The target was a putative pre-16S rRNA nuclease from Verrucomicrobiota, or possibly one domain of it. The site was a largely nonpolar surface formed by two helices and a neighbouring loop and strand, with charged residues around its rim.

The target's sequence was: MRILALDHGTKRIGVATSDELRMMAHPLEYIDAEPFAGVLDRIRVLVREKEVGQIIVGMPRRMDGSYGEAAARTKEFVNVLREAIPLPIRTWDERLTSVAANRALNEGGVKRGDRKERVDAMAAAILLQSYLDSLGPE

The starting design, an 83-residue minibinder, was: DEELGLSESQAELLMLLFEKLRDEKNPGIIAFIYLQALRDVVSEEAYNKVYEYLYEFMRNRGNPELRRKVFERMKEFVEELKQ

In silico complex, binder last:
Amino acid sequence: MRILALDHGTKRIGVATSDELRMMAHPLEYIDAEPFAGVLDRIRVLVREKEVGQIIVGMPRRMDGSYGEAAARTKEFVNVLREAIPLPIRTWDERLTSVAANRALNEGGVKRGDRKERVDAMAAAILLQSYLDSLGPE
Amino acid sequence: DEELGLSESQAELLMLLFEKLRDEKNPGIIAFIYLQALRDVVSEEAYNKVYEYLYEFMRNRGNPELRRKVFERMKEFVEELKQ
């Protein structure tokens, strides 16, 4: 079953999915964060249509490595998801990917048009790919 | 059958990607990012072939001998595309 990744924001939630073998992340879409009932409805559809078996949610970090207001909002979002979605849900620290990802982004020249939709989904895919890498060889 | 040729700069980018992956413990995020950069500059056919090789490389990251063979095949593929 696939993994669904959510990059939670106040206005938009970036979405990515893995392949069935959990090897590669694919950016998918974004979801408008309001109204919240629409968020849950869209996630339920995605879980069914993509045969999702696990959800990960990015846990944002601050300059000093501490968790601030954004992390608190993300934690509340996760609590609501756990009540509404009968799947394993875990958070993943976004810092675990930033050095290698930033270096590769700079070297790859990812500076072409910053469409809002692609940016949100891309962030979720980067988060997801870092998680997939952490699972180790199978 | 349409030609899948690469410019010299495109081939150089792919070779740099492959060298970064050779000894990388976490190859997926690097491969993902380079695939996103390549999507906009190479043909869809070339992109799909590179994706297939990277997927196979990642699928064999727990088997050093198979990983090395896939890596060598990826390099040969890029050399063929420079023609």
């Amino acid at each position: 079953m696939r993994i669904l990744a959510l990059d939670h924001g106040t206005k938009r939630i970036g979405v990515a999915t893995s392949d069935e073998l959990r090897m590669m992340a694919h950016p998918l879409e974004y979801i408008d964060a309001e109204p919240f009932a629409g968020v849950l409805d869209r996630i339920r559809v995605l879980v069914r249509e993509k045969e999702v078996g696990q959800i990960i949610v990015g846990m944002p970090r601050r300059m000093d490595g501490s968790y601030g207001e954004a992390a608190a909002r993300t934690k509340e979002f996760v609590n609501v998801l756990r009540e509404a979605i009968p799947l394993p849900i875990r958070t993943w620290d976004e810092r675990l990917t930033s050095v290698a990802a930033n270096r590769a982004l700079n070297e790859g020249g990812v500076k072409r048009g910053d469409r809002k939709e692609r940016v949100d989904a891309m962030a979720a895919a980067i988060l997801l790919q870092s998680y997939l890498d952490s699972l180790g060889p199978e | 059958d349409e030609e899948l040729g690469l410019s010299e700069s495109q081939a150089e980018l792919l070779m740099l990607l492959f060298e970064k992956l050779r000894d990388e413990k976490n190859p997926g995020i690097i491969a993902f990012i380079y695939l996103q950069a390549l999507r906009d500059v190479v043909s869809e056919e070339a992109y799909n072939k590179v994706y297939e090789y990277l997927y196979e490389f990642m699928r064999n990251r727990g088997n050093p001998e198979l990983r090395r063979k896939v890596f060598e095949r990826m390099k040969e593929f890029v050399e063929e595309l420079k023609q």

Every structure and outcome here was computed, and none was measured.

At the outset, the binder's second helix laid Ile29, Phe32 and Ile33 against the target's helices, while Tyr51 and Tyr55 on its third helix met the loop and strand. This design was the first running best, and each variant was built on the running best of the moment.

The first variant changed aspartate 40 to glycine and tyrosine 55 to arginine, and was predicted to be less potent at binding the target. Asp40 had formed a salt bridge with the target's Arg118, while Tyr55 had hydrogen-bonded to its Asp19 and rested against Met23 and Met24. The new complex could not be modelled reliably, so either loss may have mattered.

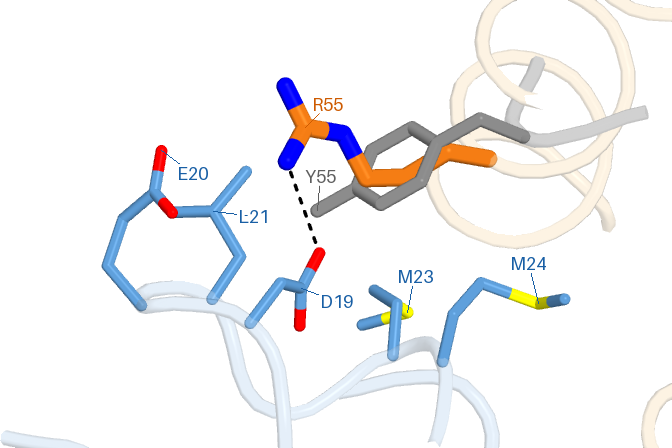
Tyrosine 55 to arginine near the target's Asp19, Met23 and Met24, with the old side chain gray, the new one orange and target residues blue. Only one of the repeated predictions is pictured each time, with dashes for its possible hydrogen bonds; the description keeps to bonds found in a majority of the models.

Upon mutation of glutamate 12 to arginine, the complex was predicted to form about as readily. Neither side chain kept in touch with the target from this spot on the first helix. Although the binder's Ile33 and Tyr34 lost contacts with the target's Ala101 and Ala104, the charge reversal seemed to matter little, and it was not kept.

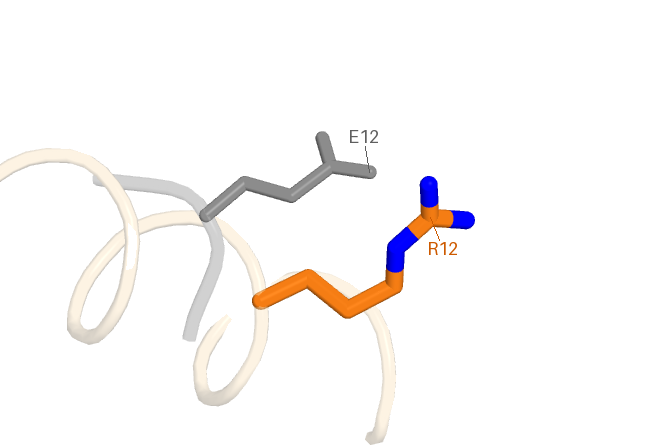
Glutamate 12 to arginine, with no target residue near enough to draw.

The form carrying isoleucine 29 to valine and leucine 35 to valine was expected to grip the target less tightly. Ile29 had nestled against the target's Ile126 and Gln129, whereas Leu35 only grazed its Met24. Shortening both may have loosened the second helix's fit, but no dependable placement of the binder emerged to show it.

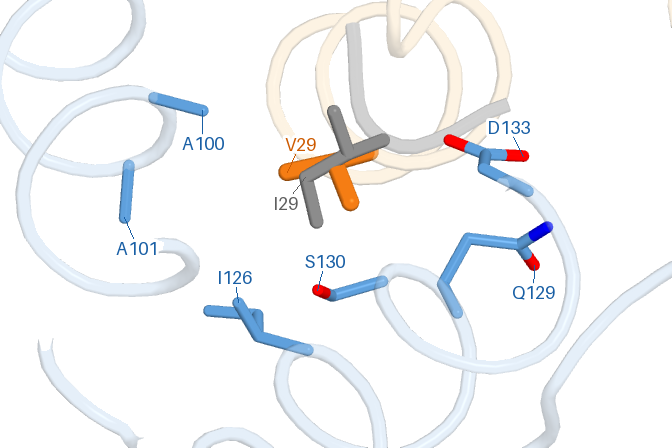
Isoleucine 29 to valine among the target's Ile126, Gln129, Ser130 and Asp133.

With aspartate 1 to serine and alanine 37 to leucine, the binder appeared in the model to bind more tightly. Position 1 made no lasting contact either way. Ala37 had just brushed the target's Val110, but leucine reached Leu105 and Gly108, and the binder's Ile29 added contacts with Ala100 and Ser130. Covering more nonpolar surface was a plausible explanation, although the mutations were not tried separately. Both entered the running best.

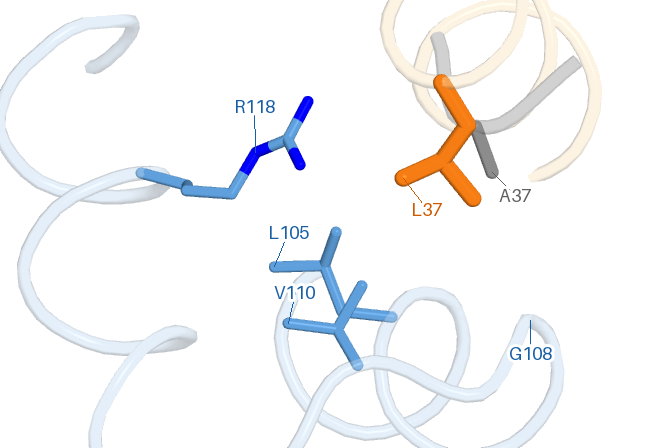
Alanine 37 to leucine beside the target's Leu105, Gly108 and Val110.

On changing asparagine 26 to lysine, predicted affinity rose. Both residues leaned on the target's Asp133 from the loop before the second helix, so a positive charge may have suited that acidic neighbour, though no salt bridge was seen. Elsewhere, the binder's Gln10 gained a hydrogen bond to the backbone of the target's Gly108 and Ile29 reached Thr97, while Lys20 lost its salt bridge to Glu107. Lys26 was carried forward.

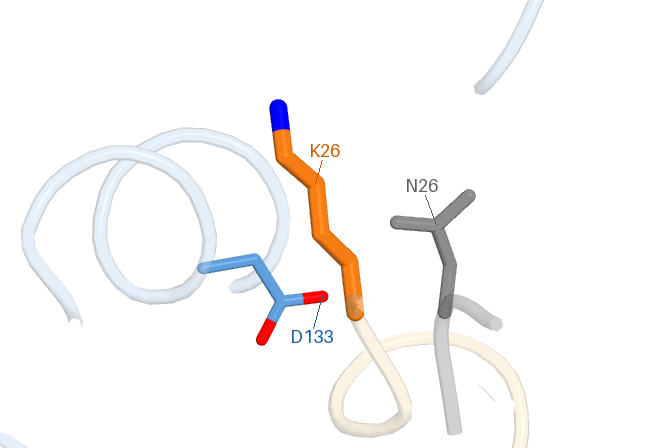
Asparagine 26 to lysine next to the target's Asp133.

Glutamate 12 to arginine, paired with lysine 49 to valine, rendered the binder less potent in the prediction. Neither position engaged the target before or after, yet the new contacts of the binder's Gln10 with Gly108 and Ile29 with Thr97 disappeared. Valine is a poor helix former and might have unsettled the third helix, but the contacts gave no direct explanation.

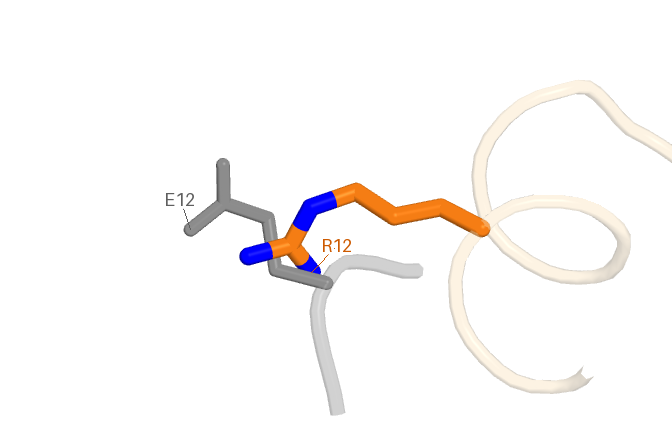
Glutamate 12 to arginine, with the old binder laid onto the new pose and no target residue close enough to draw.

Upon mutation of isoleucine 33 to valine, the modelled complex formed less readily. Isoleucine had sat against the target's Ala101 and Ala104, and valine touched both, plus Leu105. However, the binder's Gln36 lost Leu105 and Gln10 lost Gly108, even as Lys20 recovered its salt bridge. I would infer that the smaller side chain filled this nonpolar patch less snugly. Ile33 stayed.

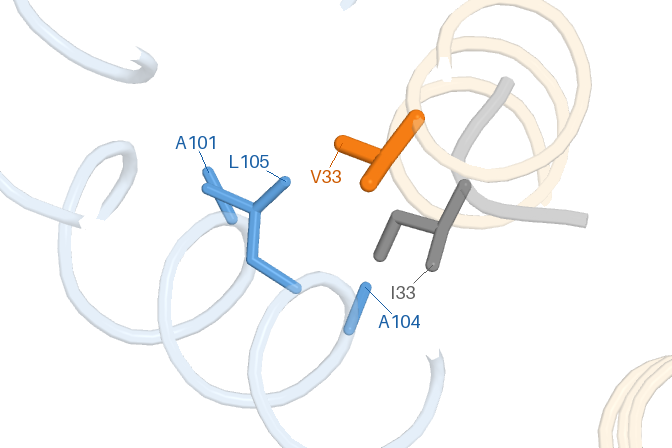
Isoleucine 33 to valine against the target's Ala101, Ala104 and Leu105.

The lysine 82 to alanine form was predicted to hold the target less tightly. This position, at the binder's tail, had no stable contact with either side chain. The binder's Gln10 stopped resting against the target's Gly108, but that hardly explained the result.

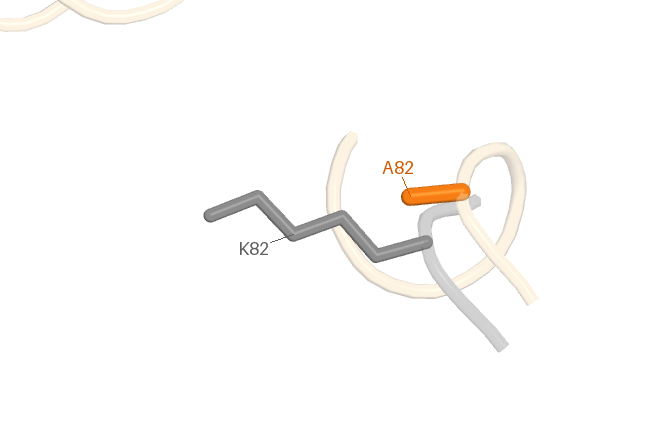
Lysine 82 to alanine, with no target residue within drawing distance.

With glutamate 12 to arginine and isoleucine 33 to valine together, computed binding appeared weaker. Position 12 again stayed clear of the target, and Val33 again added Leu105 to the alanines, while the binder's Gln10 and Gln36 lost the same contacts as before. Valine alone had behaved this way, so it probably accounted for the decline.

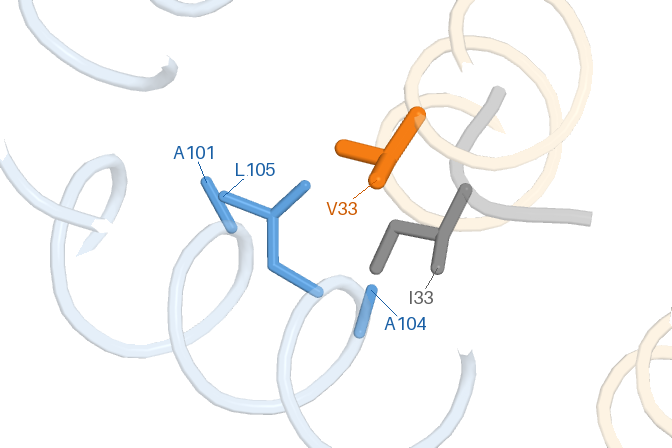
Isoleucine 33 to valine, shown with the target's Ala101, Ala104 and Leu105.

When lysine 25 went to glutamate and leucine 37 to glutamate, predicted affinity fell sharply. Lys25 had lain against the target's Glu138, and its replacement, now of like charge, made no sustained contact. Leu37 had covered the target's Leu105, Gly108 and Val110, whereas glutamate only skimmed Val110. Charge repulsion and lost nonpolar contact could both have contributed, and neither mutation was kept.

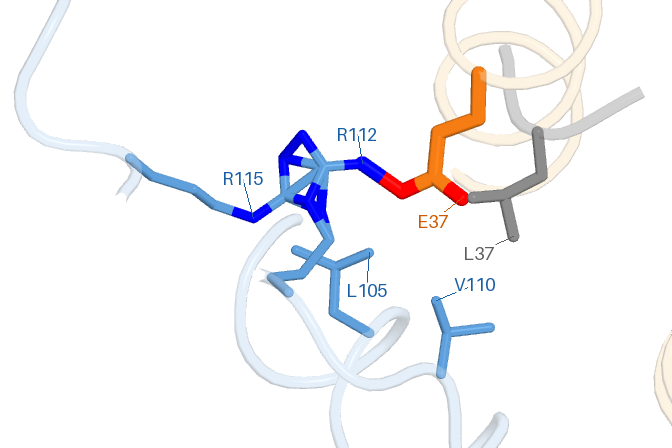
Leucine 37 to glutamate near the target's Leu105, Val110, Arg112 and Arg115, with the old binder laid onto the new pose.

Lysine 69 to glutamate was predicted to make the binder less potent. Both side chains, on the fourth helix, stayed away from the target, and the interface contacts were unchanged, leaving the decline unexplained.

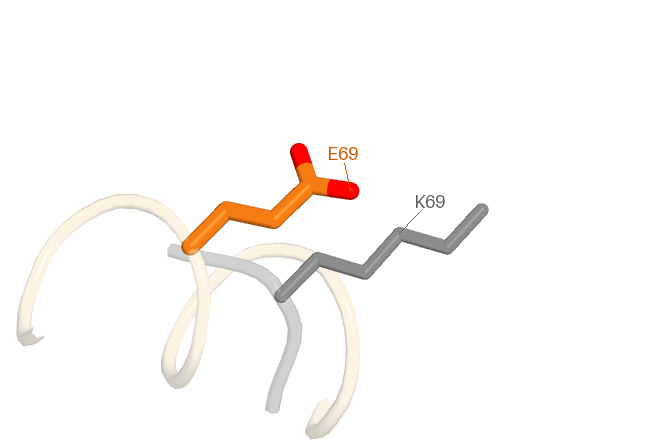
Lysine 69 to glutamate, with no target residue nearby to draw.

Upon mutation of leucine 13 to tyrosine and lysine 25 to leucine, the complex was expected to form more readily. Leu13 had simply touched the target's Ala104. Tyrosine, with its ring and hydroxyl, lay against Glu107 and Gly108 and hydrogen-bonded to Glu107 and the backbone of Ala104. Position 25 exchanged the target's Glu138 for Thr97 and Ala100, a reasonable setting for leucine, and the binder's Glu24 gained contact with Ala100 and a salt bridge to Arg103. These gains apparently outweighed Gln10 losing Gly108 and Leu37 losing Leu105. The pair joined the running best, with the credit undivided.

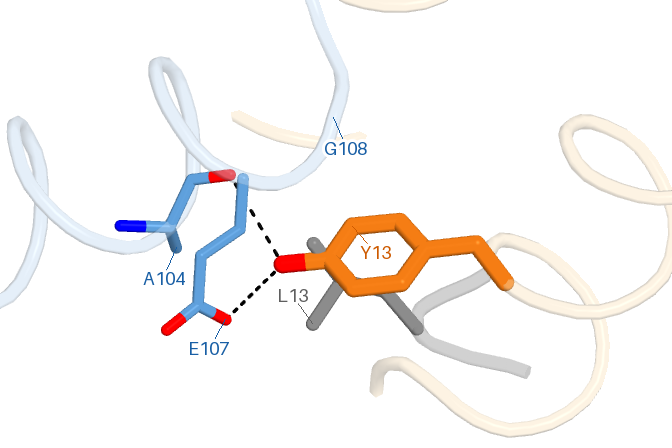
Leucine 13 to tyrosine beside the target's Ala104, Glu107 and Gly108.

The form with leucine 21 to glutamate and lysine 26 to glutamine had a far weaker predicted grip. Leu21 had covered the target's Ala104, but glutamate made only glancing contact with Arg103, and the binder's Glu24 lost Ala100. Gln26 still touched the target's Asp133, though without a complementary charge. Either the lost nonpolar cover or the lost charge could have been costly.

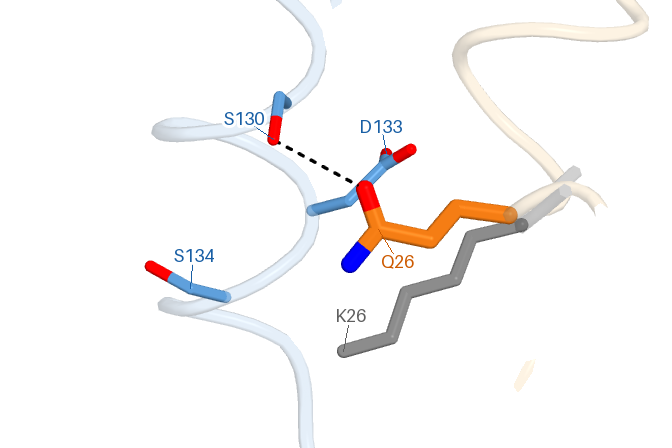
Lysine 26 to glutamine near the target's Ser130, Asp133 and Ser134.

With isoleucine 33 to threonine, the binder appeared in the calculation to bind much less tightly. Threonine kept the target's Ala101 and Ala104 but lost Leu105, and the binder's Tyr13 lost its hydrogen bonds. New contacts from its Leu35 and Met58 around the target's Met24 evidently did not compensate. Threonine is roughly valine's size, so its steeper decline suggested that a polar group here added to the cost of shrinking.

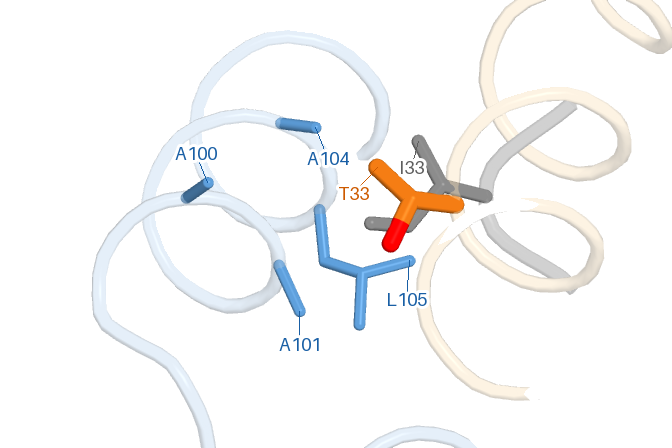
Isoleucine 33 to threonine facing the target's Ala100, Ala101, Ala104 and Leu105.

After asparagine 60 to glutamine, predicted affinity stayed about the same. Neither amide held onto the target from the third helix, and the binder's Asp40 merely switched its salt bridge from the target's Arg118 to Arg115. The running best stood.

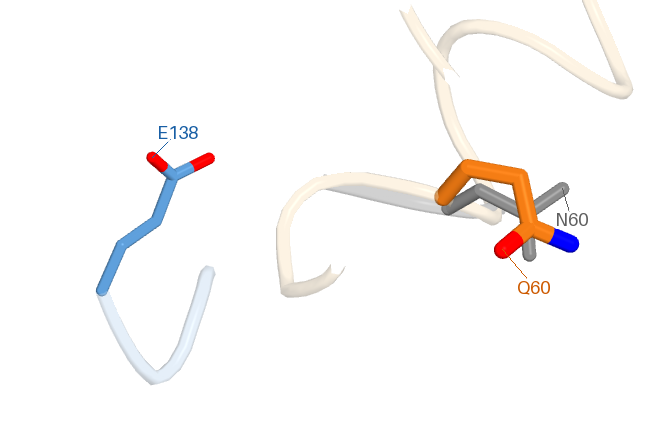
Asparagine 60 to glutamine, with the target's Glu138 nearby.

Serine 7 to asparagine, combined with isoleucine 33 to valine, left the binder less potent by prediction. Position 7 made no persistent contact in either form. Val33 touched the same target residues as isoleucine, Ala101, Ala104 and Leu105, while the binder's Glu24 lost Ala100. The result fitted the earlier valine variants, suggesting again that touching a surface was not the same as filling it.

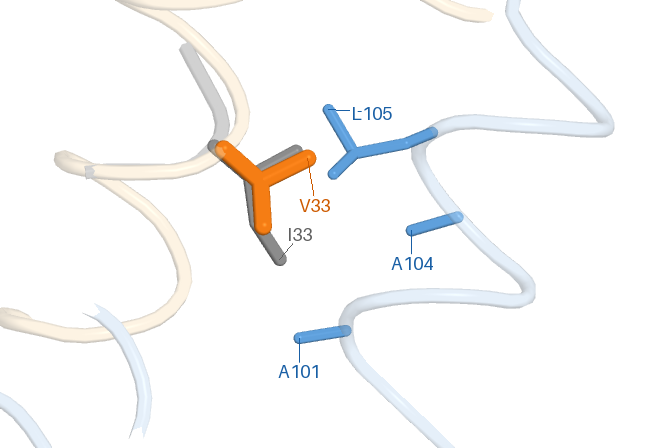
Isoleucine 33 to valine alongside the target's Ala101, Ala104 and Leu105.

Upon mutation of lysine 26 to isoleucine and isoleucine 29 to valine, the complex was computed to form less readily. Ile26 let go of the target's Asp133. Val29 kept its backbone hydrogen bond to Asp133 and its contacts with Gln129 and Ser130, but lost Thr97 and Ile126. The whole binder shifted, with Phe32 gaining contacts while Tyr13 lost its hydrogen bond to the target's Ala104 and Glu24 its salt bridge to Arg103. Either mutation might have caused the slip.

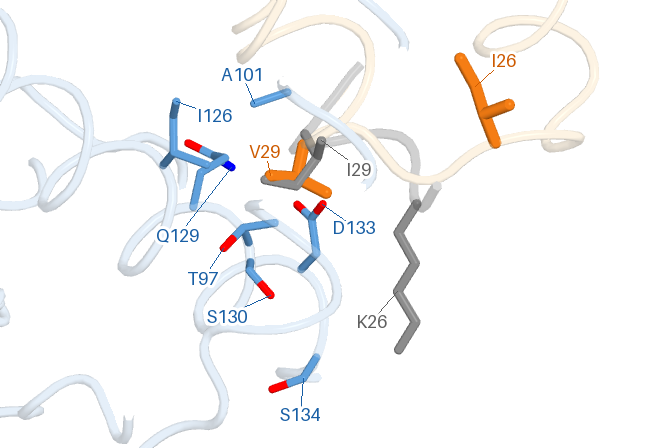
Isoleucine 29 to valine and lysine 26 to isoleucine near the target's Thr97, Ile126, Gln129, Ser130 and Asp133.

The best design overall therefore carried aspartate 1 to serine, leucine 13 to tyrosine, lysine 25 to leucine, asparagine 26 to lysine and alanine 37 to leucine. It was predicted to bind far better than the starting design, with a confidently modelled interface.

Its sequence was: SEELGLSESQAEYLMLLFEKLRDELKPGIIAFIYLQLLRDVVSEEAYNKVYEYLYEFMRNRGNPELRRKVFERMKEFVEELKQ

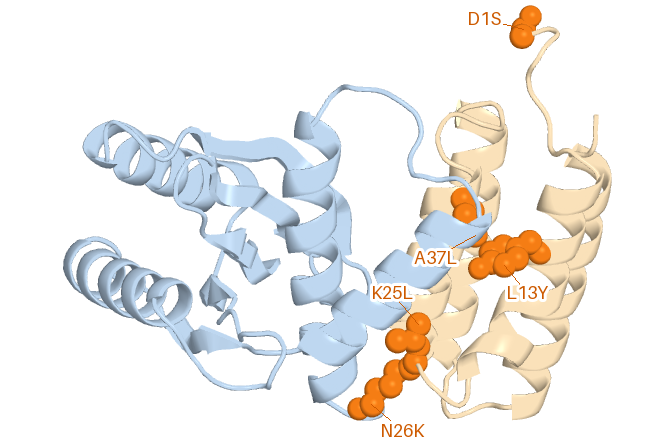
The whole final complex, with the target pale blue, the binder pale orange and the side chains that differ from the start as orange spheres.

So what did this target want? The predictions favored a nonpolar core on the binder's second helix, with full-sized isoleucine at 33 against the target's Ala101, Ala104 and Leu105, and isoleucine at 29 against Thr97 and Ile126. Phe32, never varied, covered the target's Pro27, Met122, Ala125 and Ile126. Leucines at 21, 25 and 37 extended that surface, though each was changed only alongside another mutation.

Around the rim, the predictions favored lysine at 26 beside the target's Asp133 and, with less certainty, tyrosine at 13 reaching Glu107. The best design also held the target's Arg103 with Glu24, Arg118 with Asp40, His26 with Tyr51 and Asp19 with Tyr55. The models argued against shrinking the core isoleucines, making position 33 polar or putting glutamate in place of the interface leucines, and they warned that even the distant lysines at 69 and 82 were not free to change.